The binder covered a surface of short helices and adjoining loops on a Gammaproteobacteria transcriptional regulator of the Spx/MgsR family. It was an antibody Fv, numbered here sequentially along each chain. All structures were computed, and each effect came from comparing predicted interfaces, not from measurement.

Target sequence: MTITLYGISNCDTVRKARRWLDDEGIDYRFHDFRQDGLEEALVKKWLSSQDWDKVINRRSTSWKALSVQERESMDAQKAAAAALASPTLIKRPVLESEGVLAFGFSESRYAALLK

Starting design: VH: QVQLVQSGAEVKKPGASVKVSCKASGYTFSEYDISWVRQAPGQGLEWMGVITYVGRTNYAQKLQGRVTMTTDTSTSTAYMELRSLRSDDTAVYYCARVINNYMDVWGQGTTVTVSS VL: DIQMTQSPSSLSASVGDRVTITCRASEDIEKYLSWYQQKPGKAPKLLIYAADTLQTGVPSRFSGSGSGTDFTLTISSLQPEDFATYYCQQAYDAPTFGQGTKLEIK

In silico complex, binder last:
Amino acid sequence: MTITLYGISNCDTVRKARRWLDDEGIDYRFHDFRQDGLEEALVKKWLSSQDWDKVINRRSTSWKALSVQERESMDAQKAAAAALASPTLIKRPVLESEGVLAFGFSESRYAALLK
Amino acid sequence: QVQLVQSGAEVKKPGASVKVSCKASGYTFSEYDISWVRQAPGQGLEWMGVITYVGRTNYAQKLQGRVTMTTDTSTSTAYMELRSLRSDDTAVYYCARVINNYMDVWGQGTTVTVSS
Amino acid sequence: DIQMTQSPSSLSASVGDRVTITCRASEDIEKYLSWYQQKPGKAPKLLIYAADTLQTGVPSRFSGSGSGTDFTLTISSLQPEDFATYYCQQAYDAPTFGQGTKLEIK
Repeated sequence: MTITLYGISNCDTVRKARRWLDDEGIDYRFHDFRQDGLEEALVKKWLSSQDWDKVINRRSTSWKALSVQERESMDAQKAAAAALASPTLIKRPVLESEGVLAFGFSESRYAALLK
Repeated sequence: QVQLVQSGAEVKKPGASVKVSCKASGYTFSEYDISWVRQAPGQGLEWMGVITYVGRTNYAQKLQGRVTMTTDTSTSTAYMELRSLRSDDTAVYYCARVINNYMDVWGQGTTVTVSS
Repeated sequence: DIQMTQSPSSLSASVGDRVTITCRASEDIEKYLSWYQQKPGKAPKLLIYAADTLQTGVPSRFSGSGSGTDFTLTISSLQPEDFATYYCQQAYDAPTFGQGTKLEIK
């Protein structure tokens, strides 16, 4: 099973997820949105399988910095464009493996998905 | 060490503008948002707005139209300009680095006095 | 805007006392709440974020609790250096601060 964890290394939930994975002895690759980039195809893949409000963090400073019109007219296509312009809009971390795609971190959810 | 060092005190007349600088060091400036917070004498803290690391801004509604926040990544410096000053704009102005929705490092503050 | 109401507005306590400060939000903010300490003439200092997570370097006598609308900052054994004003701040929407609680040491 190949596990990829996406995020931004200075993000608190990303650090918590990585610590949990390390403590559990689970191998994974870390992909930093800023260092390693964020491809349009990847973001569109996520948004094709999830409602956009499951992918986009509406509590982020990046969301709050969008205009009222941008927020009110949000849909999957606009969410992809916004996330590519401001990757911190994406709920972090993103856990991806065969048959697994999860946004955000909780220990109980990760245990259910990976064990 | 992470530091935010602000420009010096300003004395202004009503109707003027002020531009406060906030120079960052000890971290990768272009990876964090910067917020501005002010505090009138003897009063509490008031959030003024934020500039995101990609340059988008979100201003407190009460200041919309009078405030501009910018950054210069080549000098690792954030700026806040407040226009059409009034006596009730007299305050200490703080910049702060934002991470995960909280302000973890603050500048020393800049006193702006607006004499009526 | 989300209104944040702190209580009490001021209090006096002795070294060693357990001190509790409360903060109430006008609507559900989940756990998007931070606590700051400000000493006279100084910038605020982050103590607690995400309602209950202690910032690195902050003494363990400080703790936070709550979710939704009601939040508490506790100092388990007050020290002389804890004289300050304390502010809560919500980050659920456009940030707003409580009015502050001034803690005086007897």

At the start, the heavy-chain binding loops (CDRs) reached target Asn10, Asp12, Arg34, Thr88 and several residues from Arg59 to Glu70. The light chain met target Asp12, Arg59 and Lys64. Each variant was made from, and compared with, the best design so far, called the reference.

## Heavy-chain R56K

Heavy-chain Arg56, in CDR-H2, lay against target Leu66 and formed a salt bridge with Glu70. The prediction was that R56K greatly weakened binding. The variant could not be placed reliably on the target and was dropped. Lysine kept the positive charge, so arginine's reach or flat guanidinium group may have mattered more than charge alone.

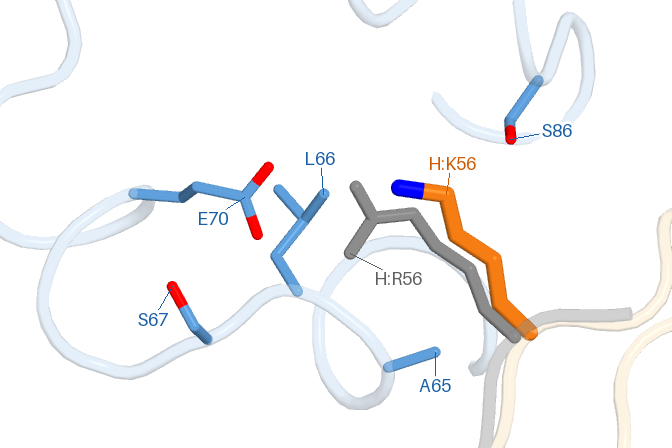
Heavy-chain R56K, with the old side chain in gray, the new one in orange, and target residues including Leu66 and Glu70 in blue. Dashes in these pictures mark polar contacts in a single prediction; the discussion ignores those that don't recur across predictions.

## Heavy-chain R56W

R56W replaced the same arginine, beside target Leu66 and Glu70, with an uncharged aromatic residue. For this variant, binding was expected to increase relative to the reference.

Trp56 gave up the salt bridge but nestled among target Ser62, Ala65, Leu66, Ala85, Ser86 and Leu89, while heavy-chain Thr52 gained contact with target Thr61. Covering this largely nonpolar patch with a broad ring probably outweighed the lost charge pair. The variant became the reference.

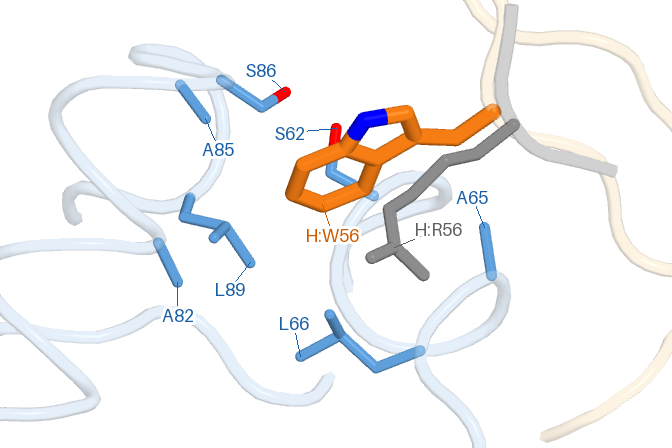
Heavy-chain R56W with target Ser62, Ala65, Leu66, Ala85, Ser86 and Leu89.

## Light-chain Y92R and D93L

In CDR-L3, light-chain Tyr92 rested against target Arg59 and hydrogen-bonded to it through its backbone, while the Asp93 backbone bonded to target Lys64. Y92R with D93L gave what was predicted to be a far poorer binder than the reference.

No dependable arrangement of the complex emerged, and neither mutation was kept. Adding a positive charge and removing a negative one beside two basic target residues may have caused repulsion.

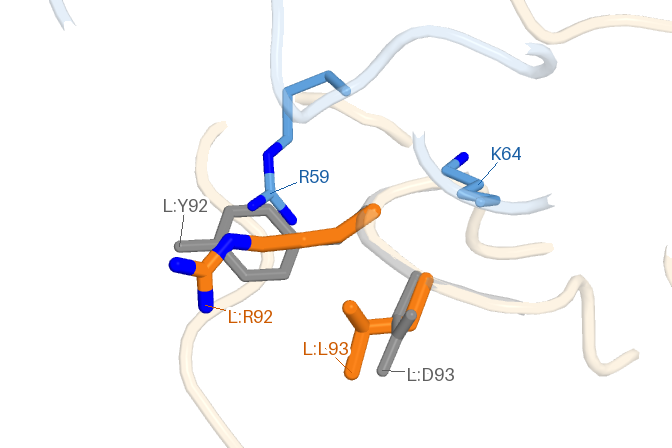
Light-chain Y92R and D93L, overlaid on the reference pose, with target Arg59 and Lys64.

## Heavy-chain Y53E

Heavy-chain Tyr53, in CDR-H2, touched target Arg34 and Thr88. With Y53E, the binder was predicted to hold the target much less firmly. Its position became uncertain, and tyrosine stayed. Glutamate might have paired with Arg34, but the cost of partly burying a charge where the ring had been was perhaps too high.

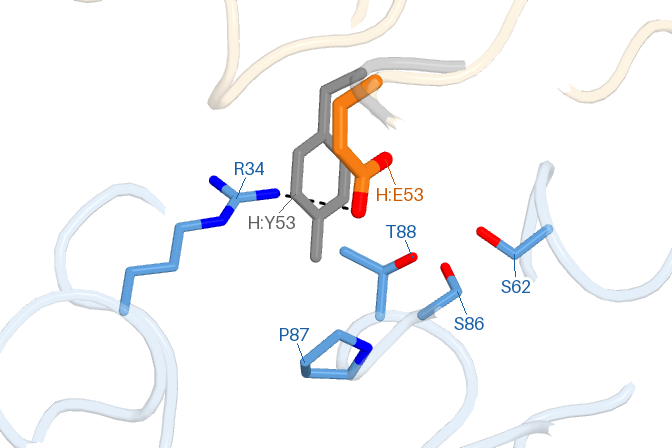
Heavy-chain Y53E with target Arg34, Ser86, Pro87 and Thr88.

## Heavy-chain I99S and light-chain A91S

Heavy-chain Ile99, in CDR-H3, leaned on target Asn10, and the backbone of light-chain Ala91, in CDR-L3, hydrogen-bonded to target Lys64. Once I99S and A91S were made, the modelled interaction was strengthened.

Ser99 only grazed Asn10, and Ser91 kept the backbone bond. These contacts did not explain the gain, and neither mutation could be credited alone. Both were carried forward.

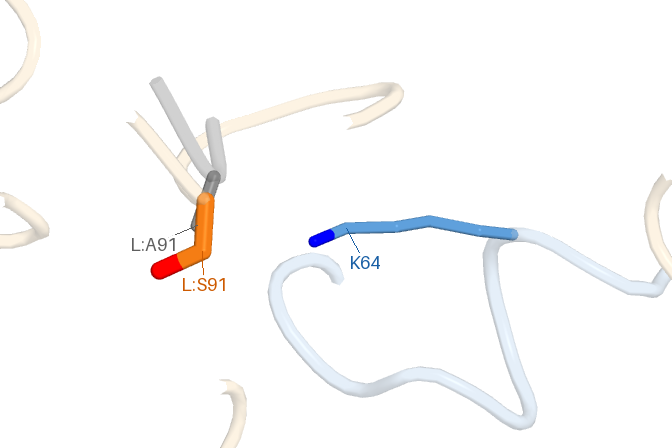
Light-chain A91S with target Lys64.

## Heavy-chain E31W

Heavy-chain Glu31, in CDR-H1, lay against target Arg34 and bonded to it through its backbone. The computed estimate was that E31W left binding about unchanged.

Trp31 still touched Arg34, but the hydrogen bond disappeared, as did the contact between heavy-chain Tyr53 and that arginine. The ring's larger surface may have just offset these losses. The reference kept Glu31.

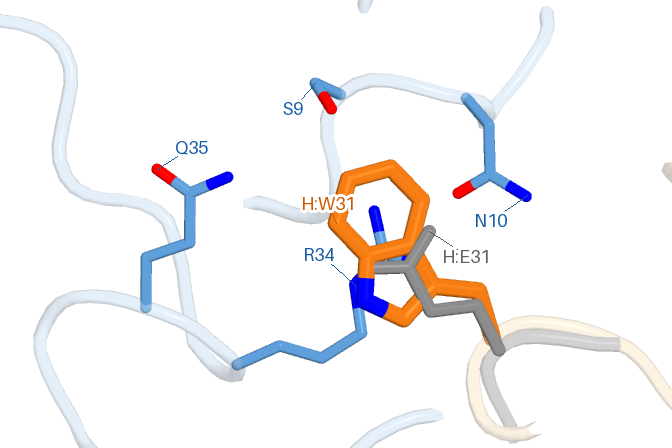
Heavy-chain E31W with target Ser9, Asn10, Arg34 and Gln35.

## Heavy-chain N58D, light-chain Y92W and D93L

Heavy-chain Asn58, in CDR-H2, touched target Lys64 and Ala65 and hydrogen-bonded to the Lys64 backbone. Light-chain Tyr92 and Asp93 engaged target Arg59 and Lys64, respectively. With N58D, Y92W and D93L taken together, binding was expected to fall steeply relative to the reference.

The variant had no trustworthy binding geometry and was discarded. An aspartate side chain cannot donate a hydrogen bond as asparagine does, and D93L again removed a negative charge near basic residues. Either could have contributed, but no mutation was isolated.

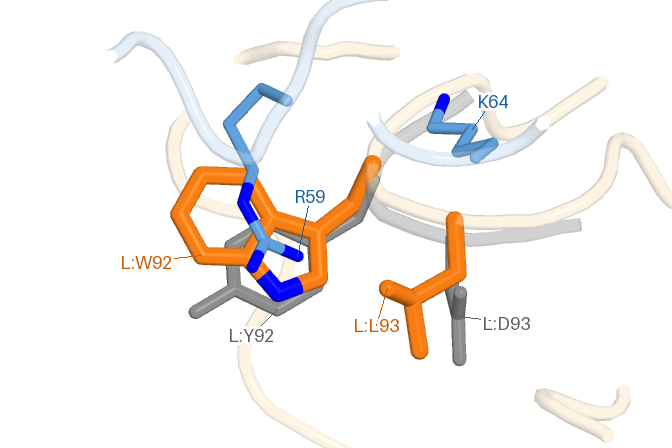
Light-chain Y92W and D93L, overlaid on the reference pose, with target Arg59 and Lys64.

## Heavy-chain Y53V

Y53V put a small branched side chain where heavy-chain Tyr53 met target Arg34 and Thr88. The resulting binder was predicted to be on par with the reference.

Val53 only brushed Arg34, and light-chain Tyr49 lost its hydrogen bond and packing with target Asp12. Tyr53's packing therefore seemed replaceable in this background, although glutamate had been a poor substitute. Valine was not adopted.

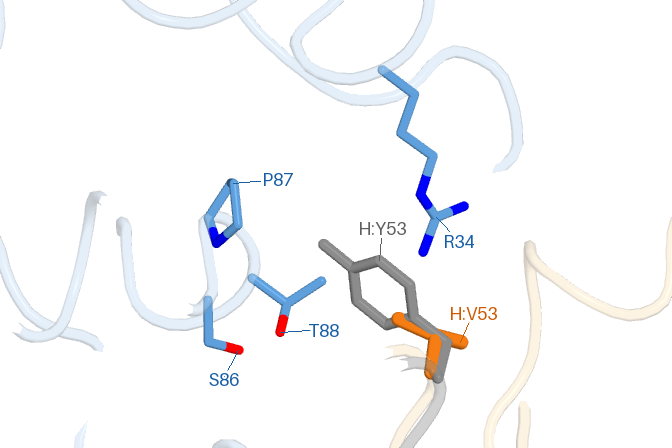
Heavy-chain Y53V with target Arg34, Ser86, Pro87 and Thr88.

## Heavy-chain D33N

Heavy-chain Asp33, in CDR-H1, hydrogen-bonded to target Thr61. With D33N, the modelled binder held the target far less firmly.

No reliable complex was obtained, and Asp33 stayed. Asparagine has nearly the same shape, which suggested that the site depended on the charged carboxylate, a stronger acceptor for the threonine hydroxyl.

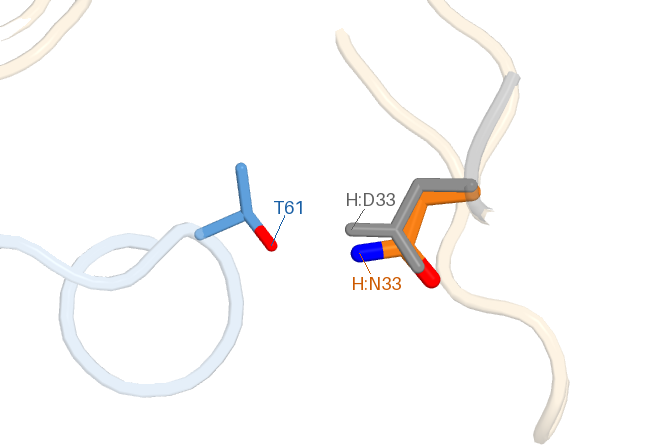
Heavy-chain D33N, overlaid on the reference pose, with target Thr61.

## Heavy-chain N100S

Heavy-chain Asn100, in CDR-H3, sat against target Cys11 and Asp12 and bonded to the Asp12 backbone. Once N100S was made, the predicted interaction remained about as strong as in the reference.

Ser100 made only glancing contact with target Cys11, Asp12 and Thr61. The asparagine's contacts probably added little, as can happen when a hydrogen bond merely replaces one to water. The reference was unchanged.

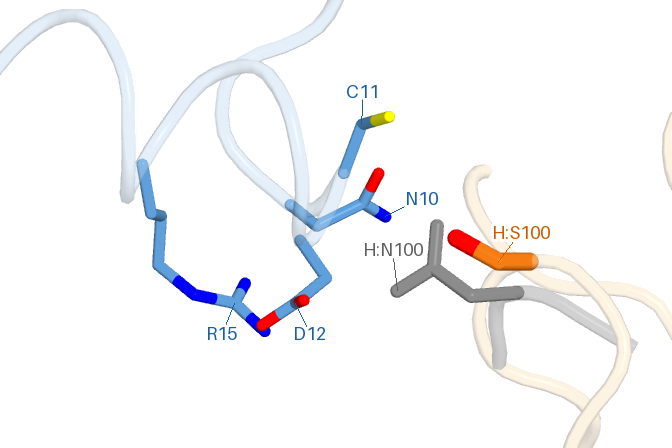
Heavy-chain N100S with target Asn10, Cys11, Asp12 and Arg15.

## Heavy-chain Y32L and V54I, light-chain Y92W

Heavy-chain Tyr32, in CDR-H1, touched and hydrogen-bonded to target Asn10, and heavy-chain Val54, in CDR-H2, met target Ser86. Light-chain Tyr92 lay against target Arg59. The prediction was that Y32L, V54I and Y92W together strengthened binding.

Leu32 had no lasting target contact, whereas Ile54 and Trp92 kept their predecessors' contacts. Heavy-chain Glu31 gained a salt bridge with target Arg34, and heavy-chain Tyr53 left that arginine and bonded to target Ser86 and the Thr88 backbone. Packing was lost between heavy-chain Asn100 and target Cys11, and between light-chain Tyr49 and target Asp12.

The benefit may thus have come indirectly, through better-placed neighbours, though no single mutation could be credited. All three entered the reference.

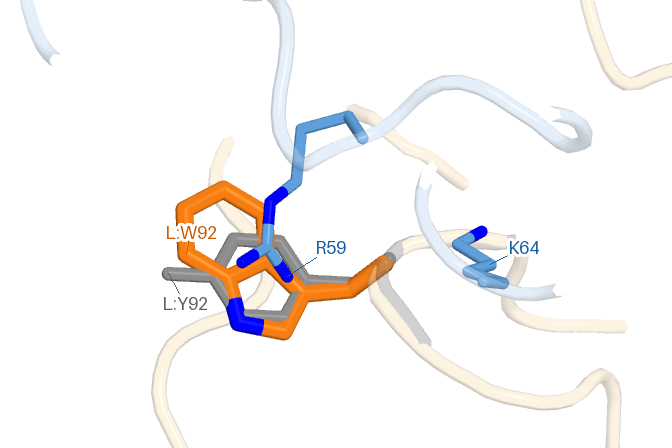
Light-chain Y92W with target Arg59 and Lys64.

## Heavy-chain Y53T, N100F and N101G

Heavy-chain Tyr53 now hydrogen-bonded to target Ser86 and Thr88. In CDR-H3, Asn100 skimmed target Asn10, Cys11 and Asp12, and heavy-chain Asn101 bonded to the backbone of target Arg59. For the variant combining Y53T, N100F and N101G, binding was expected to drop far below that of the reference.

Its placement was unresolved, and it was set aside. Lost hydrogen bonds or crowding by phenylalanine were plausible causes that this variant could not separate.

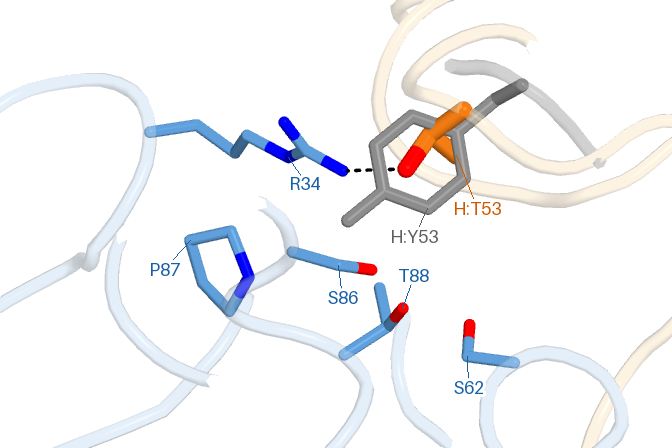
Heavy-chain Y53T with target Arg34, Ser86, Pro87 and Thr88.

## Heavy-chain D33S and light-chain Y49W

Heavy-chain Asp33 hydrogen-bonded to target Thr61, and the light-chain framework residue Tyr49 to target Asp12. D33S with Y49W yielded a predicted binder far poorer than the reference.

No convincing complex formed in the model, and both mutations were dropped. The result echoed D33N, suggesting that loss of the carboxylate was costly, although the bulkier Trp49 may also have contributed.

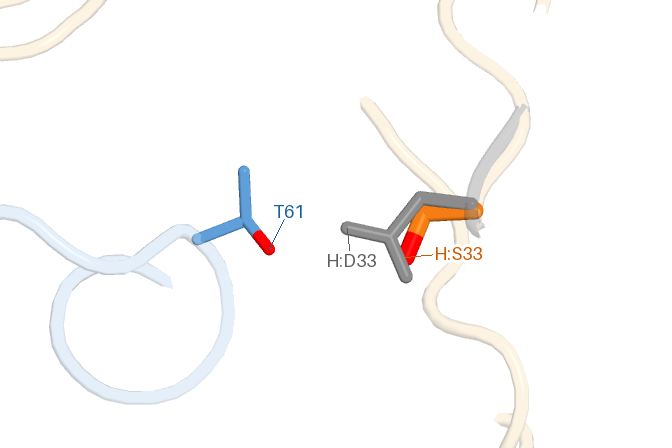
Heavy-chain D33S, overlaid on the reference pose, with target Thr61.

## Heavy-chain N101G

N101G alone removed the heavy-chain side chain that bonded to the backbone of target Arg59. With this mutation, the binder was expected to hold the target much more weakly.

The binding geometry was uncertain, and Asn101 was retained. Glycine probably both forfeited the bond and loosened CDR-H3. This mutation could have sufficed to explain the earlier triple variant containing it, without showing the other two to be harmless.

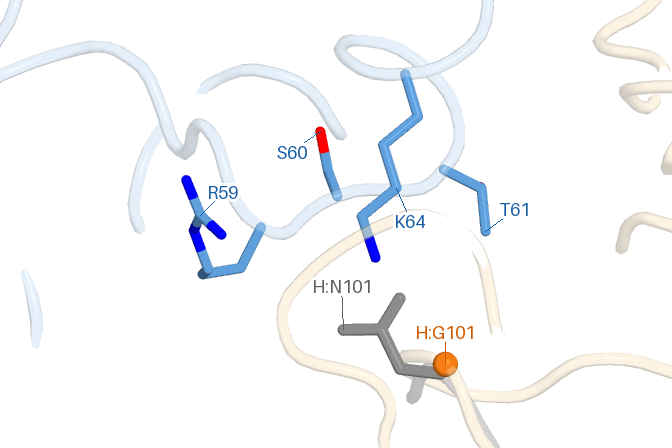
Heavy-chain N101G, overlaid on the reference pose, with target Arg59, Ser60, Thr61 and Lys64.

## Heavy-chain Y53S

Y53S kept a hydroxyl but removed the ring with which heavy-chain Tyr53 reached target Ser86 and Thr88. Once it was made, the computed interaction was severely undermined.

Ser53 bonded to target Arg34 instead, and heavy-chain Glu31 lost its salt bridge there. Light-chain Tyr49 traded its hydrogen bond to target Asp12 for packing, and heavy-chain Asn100 again lay against target Cys11. Serine was apparently too short to reach tyrosine's partners, and was not kept.

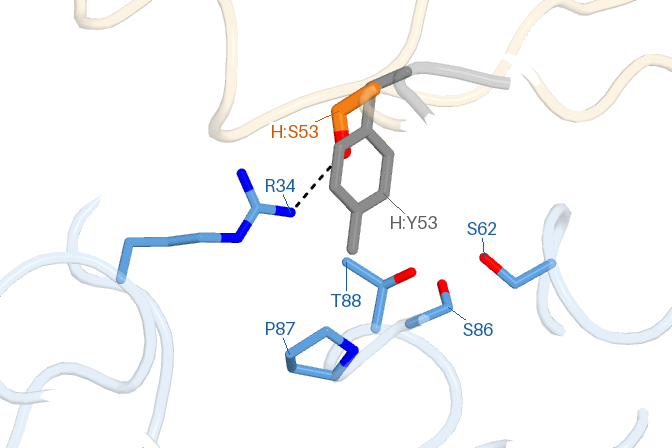
Heavy-chain Y53S with target Arg34, Ser86, Pro87 and Thr88.

## Heavy-chain Y53M

Y53M placed a long, flexible, nonpolar side chain where heavy-chain Tyr53 bonded to target Ser86 and Thr88. The prediction was that it weakened binding greatly.

Met53 scarcely reached target Arg34 and made neither bond. Heavy-chain Glu31 gained a hydrogen bond to target Asn10, and light-chain Tyr49 regained packing with target Asp12, evidently without compensating. Tyr53 stayed. Valine had been tolerated before these tyrosine bonds appeared, so the position had probably become more demanding as its surroundings changed.

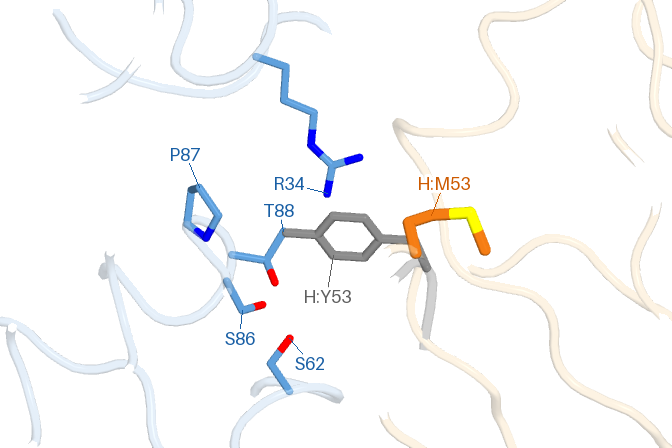
Heavy-chain Y53M with target Arg34, Ser86, Pro87 and Thr88.

## Light-chain A94D

Light-chain Ala94, in CDR-L3, made only faint contact with target Lys64. A94D gave a binder expected to be level with the reference.

Asp94 likewise only brushed the lysine and formed no salt bridge, suggesting that a nearby opposite charge was not enough without suitable geometry. Ala94 was retained.

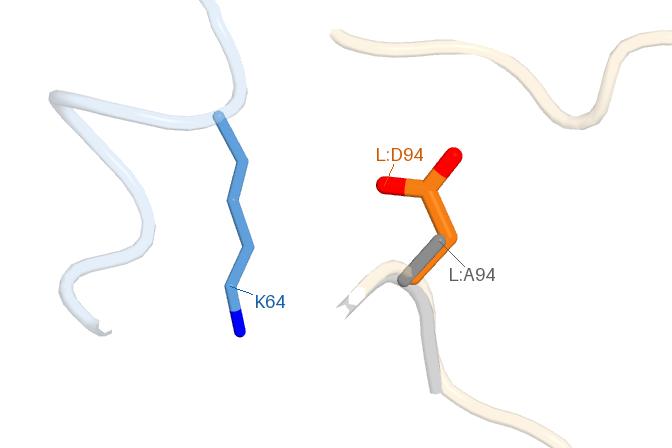
Light-chain A94D with target Lys64.

## The resulting design

The best design carried heavy-chain Y32L, V54I, R56W and I99S with light-chain A91S and Y92W. Its interface was modelled with confidence, and it was predicted to bind far better than the starting design.

Final design: VH: QVQLVQSGAEVKKPGASVKVSCKASGYTFSELDISWVRQAPGQGLEWMGVITYIGWTNYAQKLQGRVTMTTDTSTSTAYMELRSLRSDDTAVYYCARVSNNYMDVWGQGTTVTVSS VL: DIQMTQSPSSLSASVGDRVTITCRASEDIEKYLSWYQQKPGKAPKLLIYAADTLQTGVPSRFSGSGSGTDFTLTISSLQPEDFATYYCQQSWDAPTFGQGTKLEIK

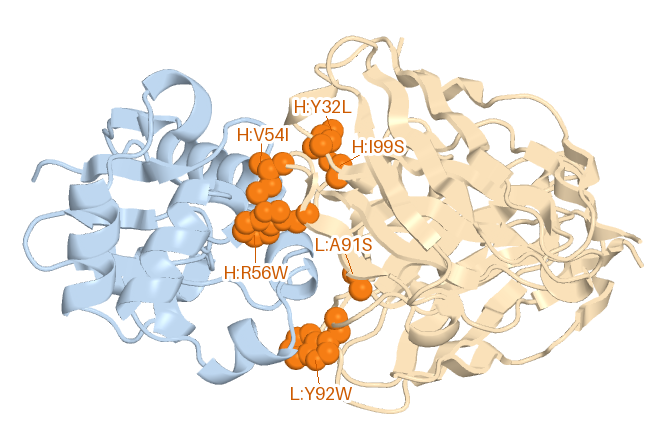
The whole final complex, with the target in pale blue, the binder in pale orange, and side chains that differ from the start as orange spheres.

## What the predictions favored

The predictions favored a broad aromatic side chain, heavy-chain Trp56, over the target patch around Ala65, Leu66, Ala85 and Leu89. They also favored three precise heavy-chain hydrogen-bonding groups: the Asp33 carboxylate for target Thr61, the Asn101 amide for the target Arg59 backbone and, in the final background, the Tyr53 phenol for target Ser86 and Thr88.

Facing target Arg59 and Lys64, the preferred design had an aromatic residue at light-chain position 92, light-chain Asp93, which ended in a salt bridge with Arg59, and heavy-chain Asn58. These positions were changed only in combinations, so their separate roles were less certain. Heavy-chain positions 31 and 100 and light-chain position 94 each tolerated a substitution without gain.

The changes to avoid were lysine at heavy-chain 56, loss of the charge at 33, glycine at 101, and glutamate at 53 or, once its hydrogen bonds had formed, serine or methionine there. Making CDR-L3 more positive beside the target's basic residues also appeared unfavorable.